# Side-chain changes in a nanobody designed against a nucleotidyltransferase domain

The target is a bacterial polymerase beta nucleotidyltransferase domain-containing protein.

Target sequence, possibly a single domain of the protein: MISPDIRKTIMECAREFDVKAVWIFGSSLEDDSVAHDIDLAVEGISPELFFKFYARLFMALPKPVDLVDLSQDLPIASIIRAKGVSIYER

Starting nanobody (VHH), numbered sequentially along the chain: QVQLQESGGGLVQAGGSLRLSCAASGRTFTLNFMGWFRQAPGKEREFVAAVTVRYGVKYYADSVKGRFTISRDNAKNTVFLQMNSLKPEDTAVYYCAGLFRLKDFGYYYNRLYWGKGTQVTVSS

Computed backbone of the complex, before any changes:
């Protein structure tokens, strides 16, 4: 699972952008010491703000971020909802 | 430094097509996101299309869905924007941007880089 400092930074960014929810998934659900990327999904963000949110997280976090927008109709969305862990809800 | 080089812009009549390219080069990097943005005179820079690298998810602004297609050549760190059914409203400077992870002497850091832009002009 991701470190407390990383989690805090994600939650602060999520609050600033007033997103509905953020999940972690994929390798980020495992030991943080072996995960190369932070795998995140977001819900409740407009397309105009998605890049700004992604860039803010990317620049603020110590590992590369892979961000997926769950409001898009994507095949991976069902997997993330089933296997991911919510770390922020408004 | 990482450099982003756009190409493929120009003048085209309404209803026509253009294909933009953006190549990332320079020092060693890992790429997480590449995308296209545009700015018309007197307007803010707006999102057009993007692809995330790890999961290959493609995103489009509503104003371009169905007309523009983003694609990526993994081997060359190059992103393309196929623009069909062009309208005068698509006239803008188109910028490429990417989210990169870099390494300097054992220290990793994340950066956002922008290209210099390429002009697209759609005449009526």

All structures and all shifts in binding described here are computed, and none is measured.

## T30R

Predicted affinity for the target increases following T30R, with the starting design as reference. Binder T30, in CDR1, makes no lasting contact, whereas arginine forms a salt bridge with D37 in a target loop. Binder R54 gives up its own bridge to D37, so the gain may come from sharing the target's aspartates between two arginines. This candidate becomes the current lead.

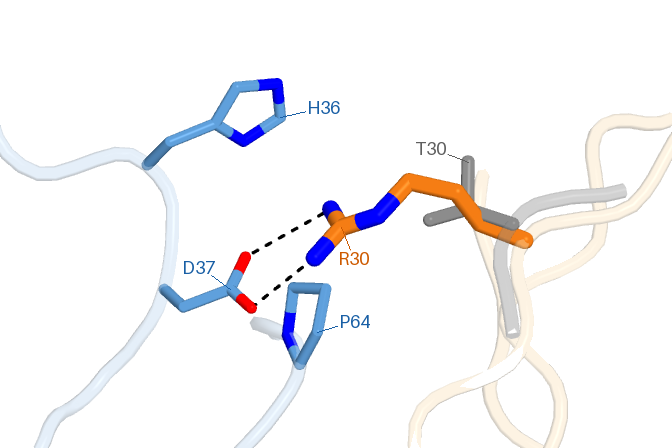
T30R beside target H36, D37 and P64, with the old side chain in gray, the new one in orange and target residues in blue. Only one of the repeated predictions is pictured each time, with dashes for its possible hydrogen bonds; a bond that most other predictions lack is treated as absent in the text.

## Y55T

The predicted outcome of Y55T for engagement of the target is a loss. In CDR2, binder Y55 lies against target F25, D39, D66, V68 and I76 and hydrogen-bonds to D39. Threonine only grazes V68, and is probably too short to cover this partly hydrophobic patch. Binder R54 recovers its salt bridge with target D37, but the candidate is not kept.

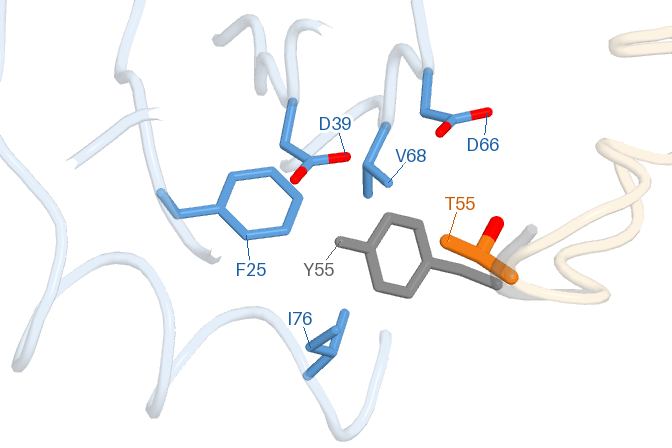
Y55T with target F25, D39, D66, V68 and I76.

## R54N

With R54N, the binder is expected to bind the target less readily. Binder R54, in CDR2, rests against D66 on a target strand and forms a salt bridge with it. Asparagine still touches D66 and hydrogen-bonds to both D66 and target D37. Neutral hydrogen bonds appear to be a poor substitute for a positive charge in this acidic region, and R54 is retained.

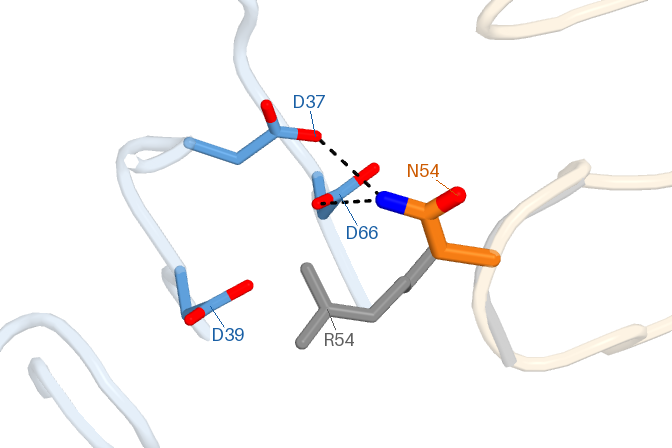
R54N with target D37, D39 and D66.

## Y59K

Computed binding strength for the Y59K variant is far lower than for the current lead. Binder Y59, in CDR2, sits against target F50, D69 and Q72 and hydrogen-bonds to the D69 backbone. The lysine variant cannot be placed reliably on the target, so its contacts are unknown. A flexible, charged chain plausibly cannot replace the ring's broad contact with F50, even with an aspartate nearby. Y59 stays.

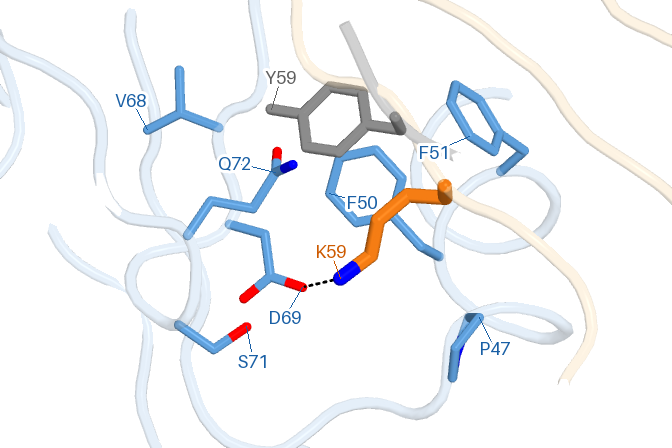
Y59K with target P47, F50, F51, V68, D69, S71 and Q72.

## Y55L/Y59T/L112F

Modelled affinity falls sharply following Y55L/Y59T/L112F, relative to the current lead. The candidate removes both interface tyrosines of CDR2, with their hydrogen bonds to target D39 and D69. It also enlarges binder L112, a CDR3 residue that touches target F51. No dependable binding geometry emerges. Losing Y59 could be enough, given Y59K, but the individual effects cannot be separated, and none of the changes is kept.

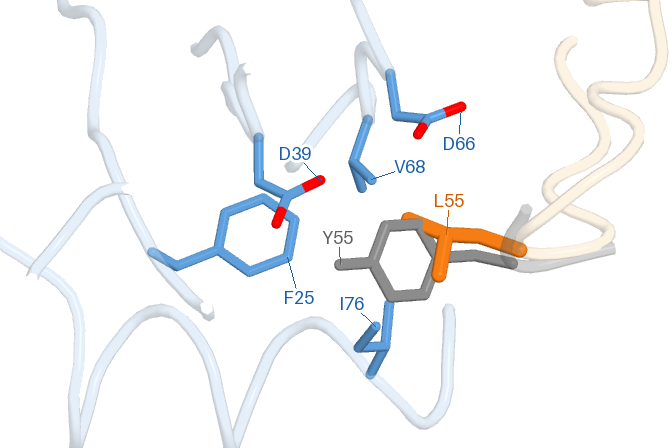
Y55L with target F25, D39, D66, V68 and I76.

## R30S/N32D/Y59G

The predicted outcome of R30S/N32D/Y59G is a large loss. In the lead, binder N32 of CDR1 contacts target F58 and hydrogen-bonds to D66 and the backbone of V65. Aspartate would bring a negative charge next to D66, while serine removes the R30 salt bridge and glycine removes the Y59 ring. Any of these could contribute, and the model of the complex is too uncertain to distinguish them. The lead is unchanged.

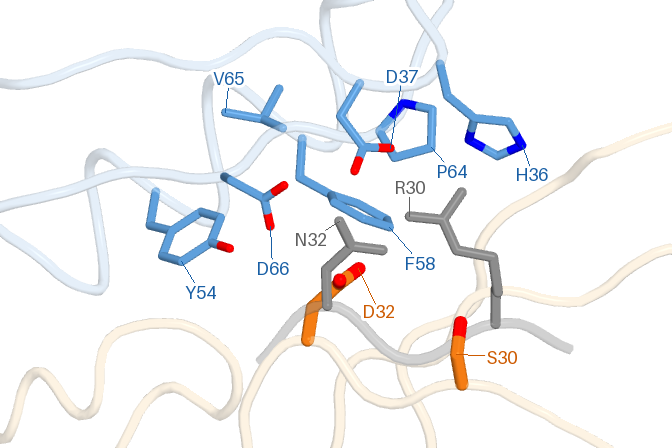
N32D and R30S with target H36, D37, Y54, F58, P64, V65 and D66.

## L99S

Carrying L99S, the binder is predicted to bind much less readily. Binder L99, in CDR3, nestles against Y54, A55 and F58 on a target helix. With serine, the binder has no well-defined position on the target. A small polar group would leave this hydrophobic surface poorly covered, which suggests that the leucine is an anchor. It is retained.

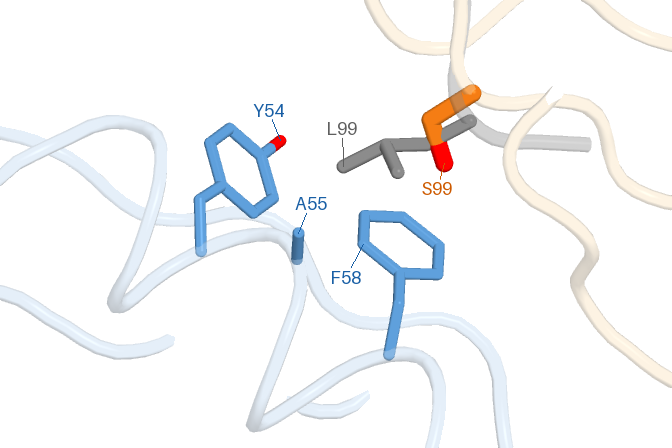
L99S with target Y54, A55 and F58.

## N110L

Predicted binding strength for the N110L variant lies far below that of the current lead. Binder N110, in CDR3, touches target F58 and hydrogen-bonds to the backbone of F58, L61 and K63, where the helix gives way to a loop. The leucine variant yields no trustworthy complex. Leucine is similar in size but has no amide, so the likely cause is that these backbone groups lose their partner. N110 stays.

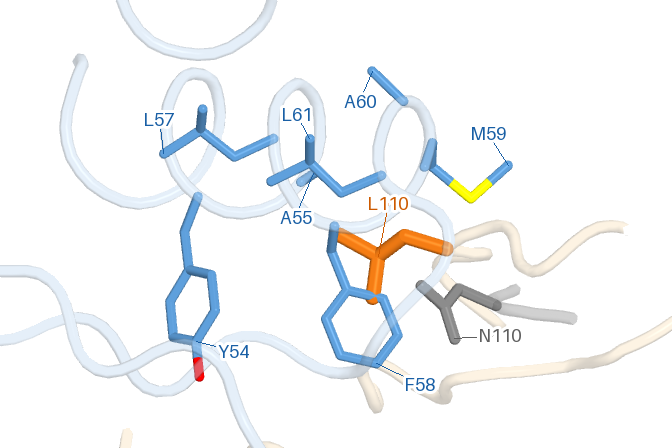
N110L, overlaid on the earlier design's pose, with target Y54, A55, L57, F58, M59, A60 and L61.

## Y55S

Against the current lead, computed affinity decreases steeply following Y55S. Serine holds no persistent contact, giving up the tyrosine's spread across target F25, D39, D66, V68 and I76. The drop exceeds that of threonine, which at least brushes V68. Both retain a hydroxyl, so reach and nonpolar bulk seem to be what this position needs. The candidate is set aside.

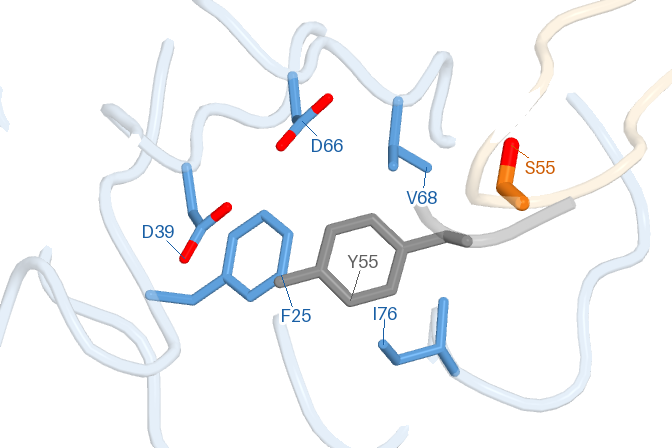
Y55S with target F25, D39, D66, V68 and I76.

## Y55D/Y59L/F100A

For Y55D/Y59L/F100A, the modelled outcome is a large loss of engagement. Aspartate at binder position 55 would face target D39 and D66, and leucine at 59 cannot make the tyrosine's side-chain hydrogen bond. Binder F100, in CDR3, has only marginal contact with target F58. The variant's placement is uncertain, and although the tyrosine changes are the likelier causes, this candidate isolates neither. The lead stands.

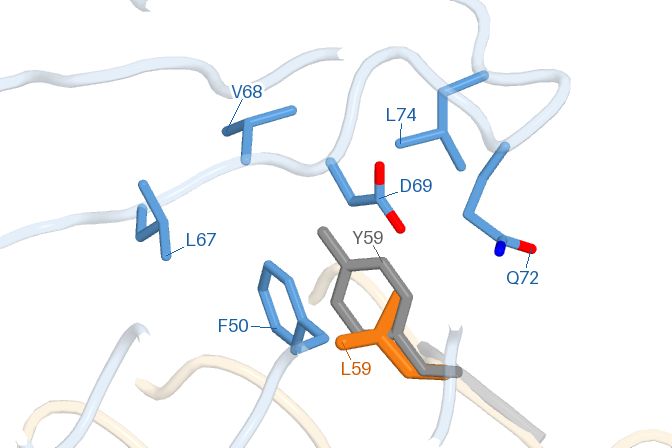
Y59L, overlaid on the earlier design's pose, with target F50, L67, V68, D69, Q72 and L74.

## R30I

With R30I, the binder is expected to engage the target less readily. Isoleucine makes no stable contact in place of the salt bridge to target D37. Binder R54 takes that bridge back, and binder N110 loses its hydrogen bond to the target K63 backbone. The result resembles the starting threonine and supports a role for a long, positive side chain here. R30 is kept.

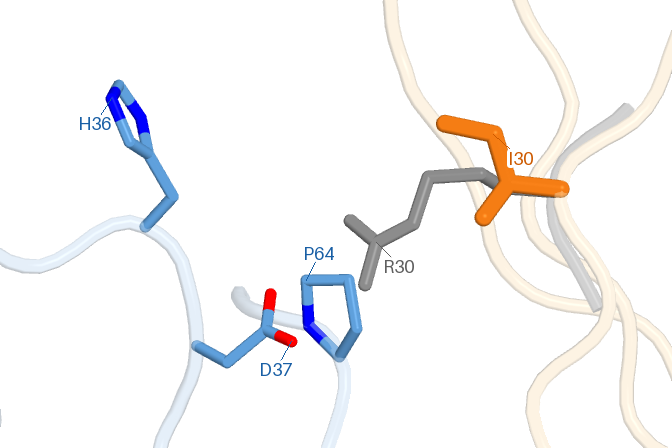
R30I with target H36, D37 and P64.

## R30N

Binding strength for the R30N variant is predicted to be far lower than for the current lead. Asparagine is shorter and neutral, so it cannot reproduce the salt bridge with target D37, and the complex is not modelled with confidence. The contacts do not explain why it fares worse than isoleucine, which also lacks the bridge. The lead is unchanged.

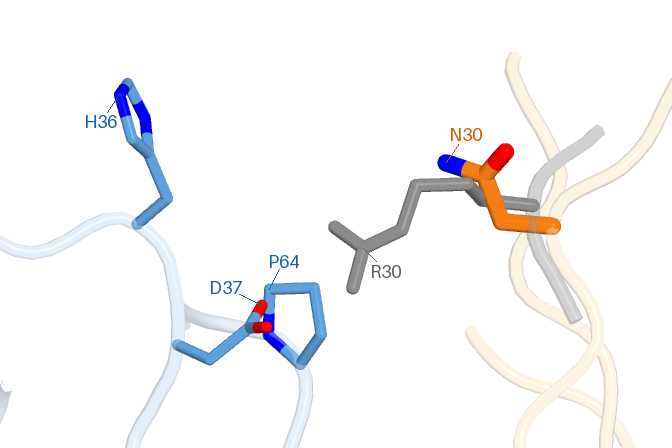
R30N with target H36, D37 and P64.

## N32F

Predicted affinity increases following N32F, with the current lead as reference. The asparagine's hydrogen bonds to target V65 and D66 disappear, and the phenylalanine ring lies against target D37, F58, P64 and D66. Binder Y55 also loses touch with D66. Burying the nonpolar surfaces of F58 and P64 apparently outweighs the lost polar contacts. The candidate, now carrying T30R/N32F, becomes the current lead.

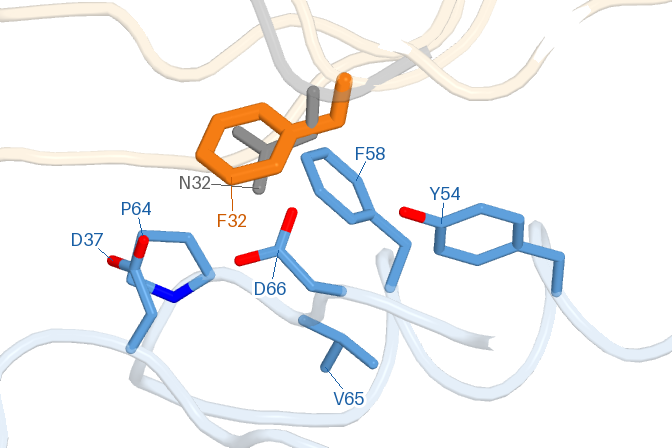
N32F with target D37, Y54, F58, P64, V65 and D66.

## R30K/F32V/Y55I

The computed outcome of R30K/F32V/Y55I is a large loss. Lysine preserves the charge that pairs with target D37, but with a shorter reach. Valine and isoleucine remain hydrophobic, but replace the rings that cover target F58 and P64 and target F25, V68 and I76, respectively. No reliable arrangement of the complex is found. Size and shape may matter as well as chemical class, though no single change can be blamed. None is carried forward.

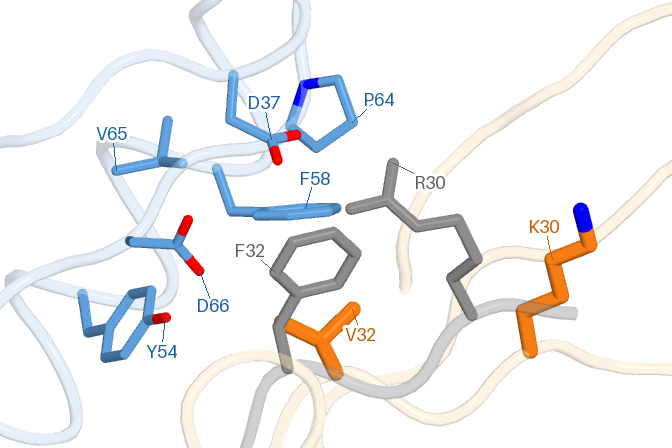
F32V and R30K with target D37, Y54, F58, P64, V65 and D66.

## K58T

With K58T, the binder is predicted to bind about as before. Binder position 58, in CDR2, only skims target Q72, whether it holds lysine or threonine. Although it neighbours Y59, its side chain seems to contribute little to the interface. The current lead keeps K58.

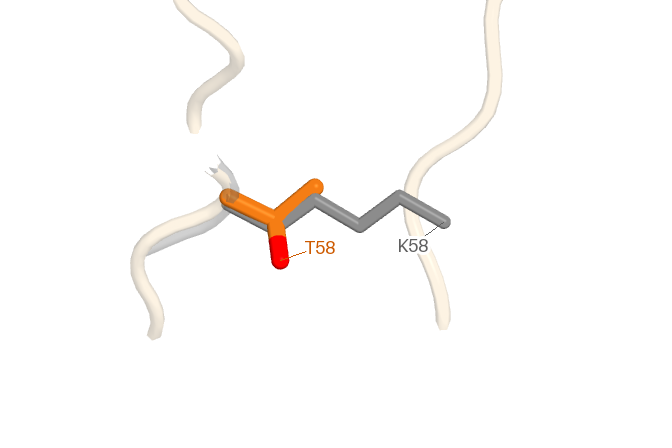
K58T, with no target residue near enough to be drawn.

## F33L/R101Y/R111E

Modelled binding strength for the F33L/R101Y/R111E variant is higher than for the current lead. In CDR1, leucine at 33 preserves the contacts with target F51 and Y54. In CDR3, tyrosine at 101 stays against target P64 but lacks the arginine's hydrogen bond to the P62 backbone. Position 111 remains at the fringe of target F58 and M59 despite its reversed charge.

Elsewhere, binder F47 and A50 come into contact with target F51. Binder Y55 reaches target L74 while losing F25 and its hydrogen bond to D39, and binder R54 no longer lies closely against target D66. The gain may reflect a small resettling toward hydrophobic contact, but it cannot be assigned to any one change. All three are carried forward.

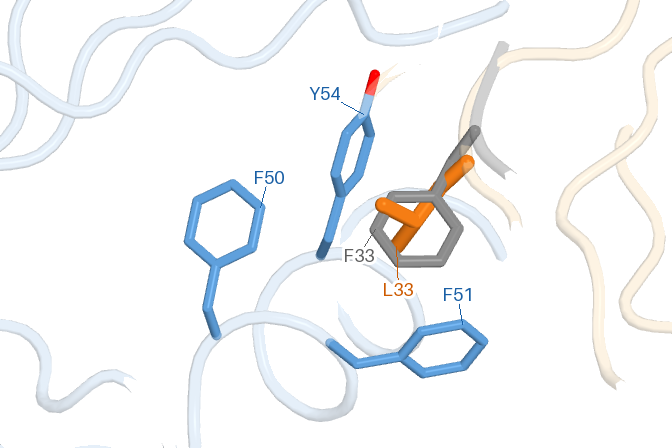
F33L with target F50, F51 and Y54.

## Final design

The best design overall carries T30R/N32F/F33L/R101Y/R111E. Its predicted binding is far better than that of the starting nanobody, and its interface is modelled with confidence.

Final sequence: QVQLQESGGGLVQAGGSLRLSCAASGRTFRLFLMGWFRQAPGKEREFVAAVTVRYGVKYYADSVKGRFTISRDNAKNTVFLQMNSLKPEDTAVYYCAGLFYLKDFGYYYNELYWGKGTQVTVSS

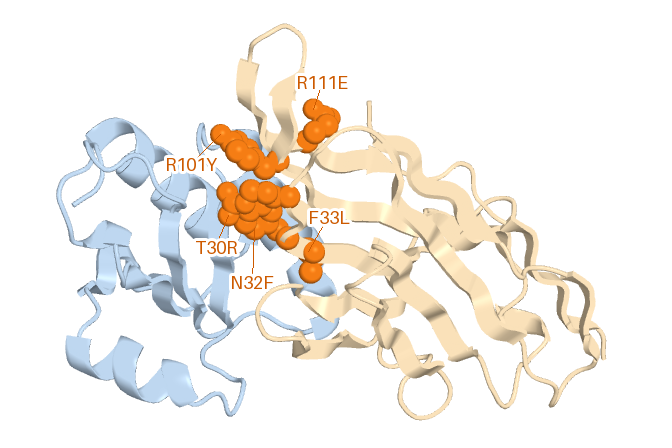
The whole final complex, with the target in pale blue, the binder in pale orange and side chains that differ from the start as orange spheres.

## What the predictions favor

The predictions favor hydrophobic coverage of the target helix bearing F50, F51, Y54, A55 and F58. Binder L99 appears central, while L33, F37, F47, A50, A97 and L112 gather around target F51. An aromatic ring at binder position 32 extends this coverage to target P64.

Both CDR2 tyrosines are favored. Binder Y59 combines contact with target F50 and a hydrogen bond to D69. Binder Y55 covers target V68, L74 and I76, and its bulk seems more important than its hydrogen bond to D39, which the final design lacks.

The favored polar contacts are specific: arginines at binder positions 30 and 54 for target D37 and D66, and asparagine at 110 for the target backbone at F58, L61 and K63. The predictions disfavor neutral replacements for those arginines, small polar residues at 55 or 99, lysine at 59 and leucine at 110. Peripheral binder position 58, by contrast, accepts lysine or threonine with little predicted effect.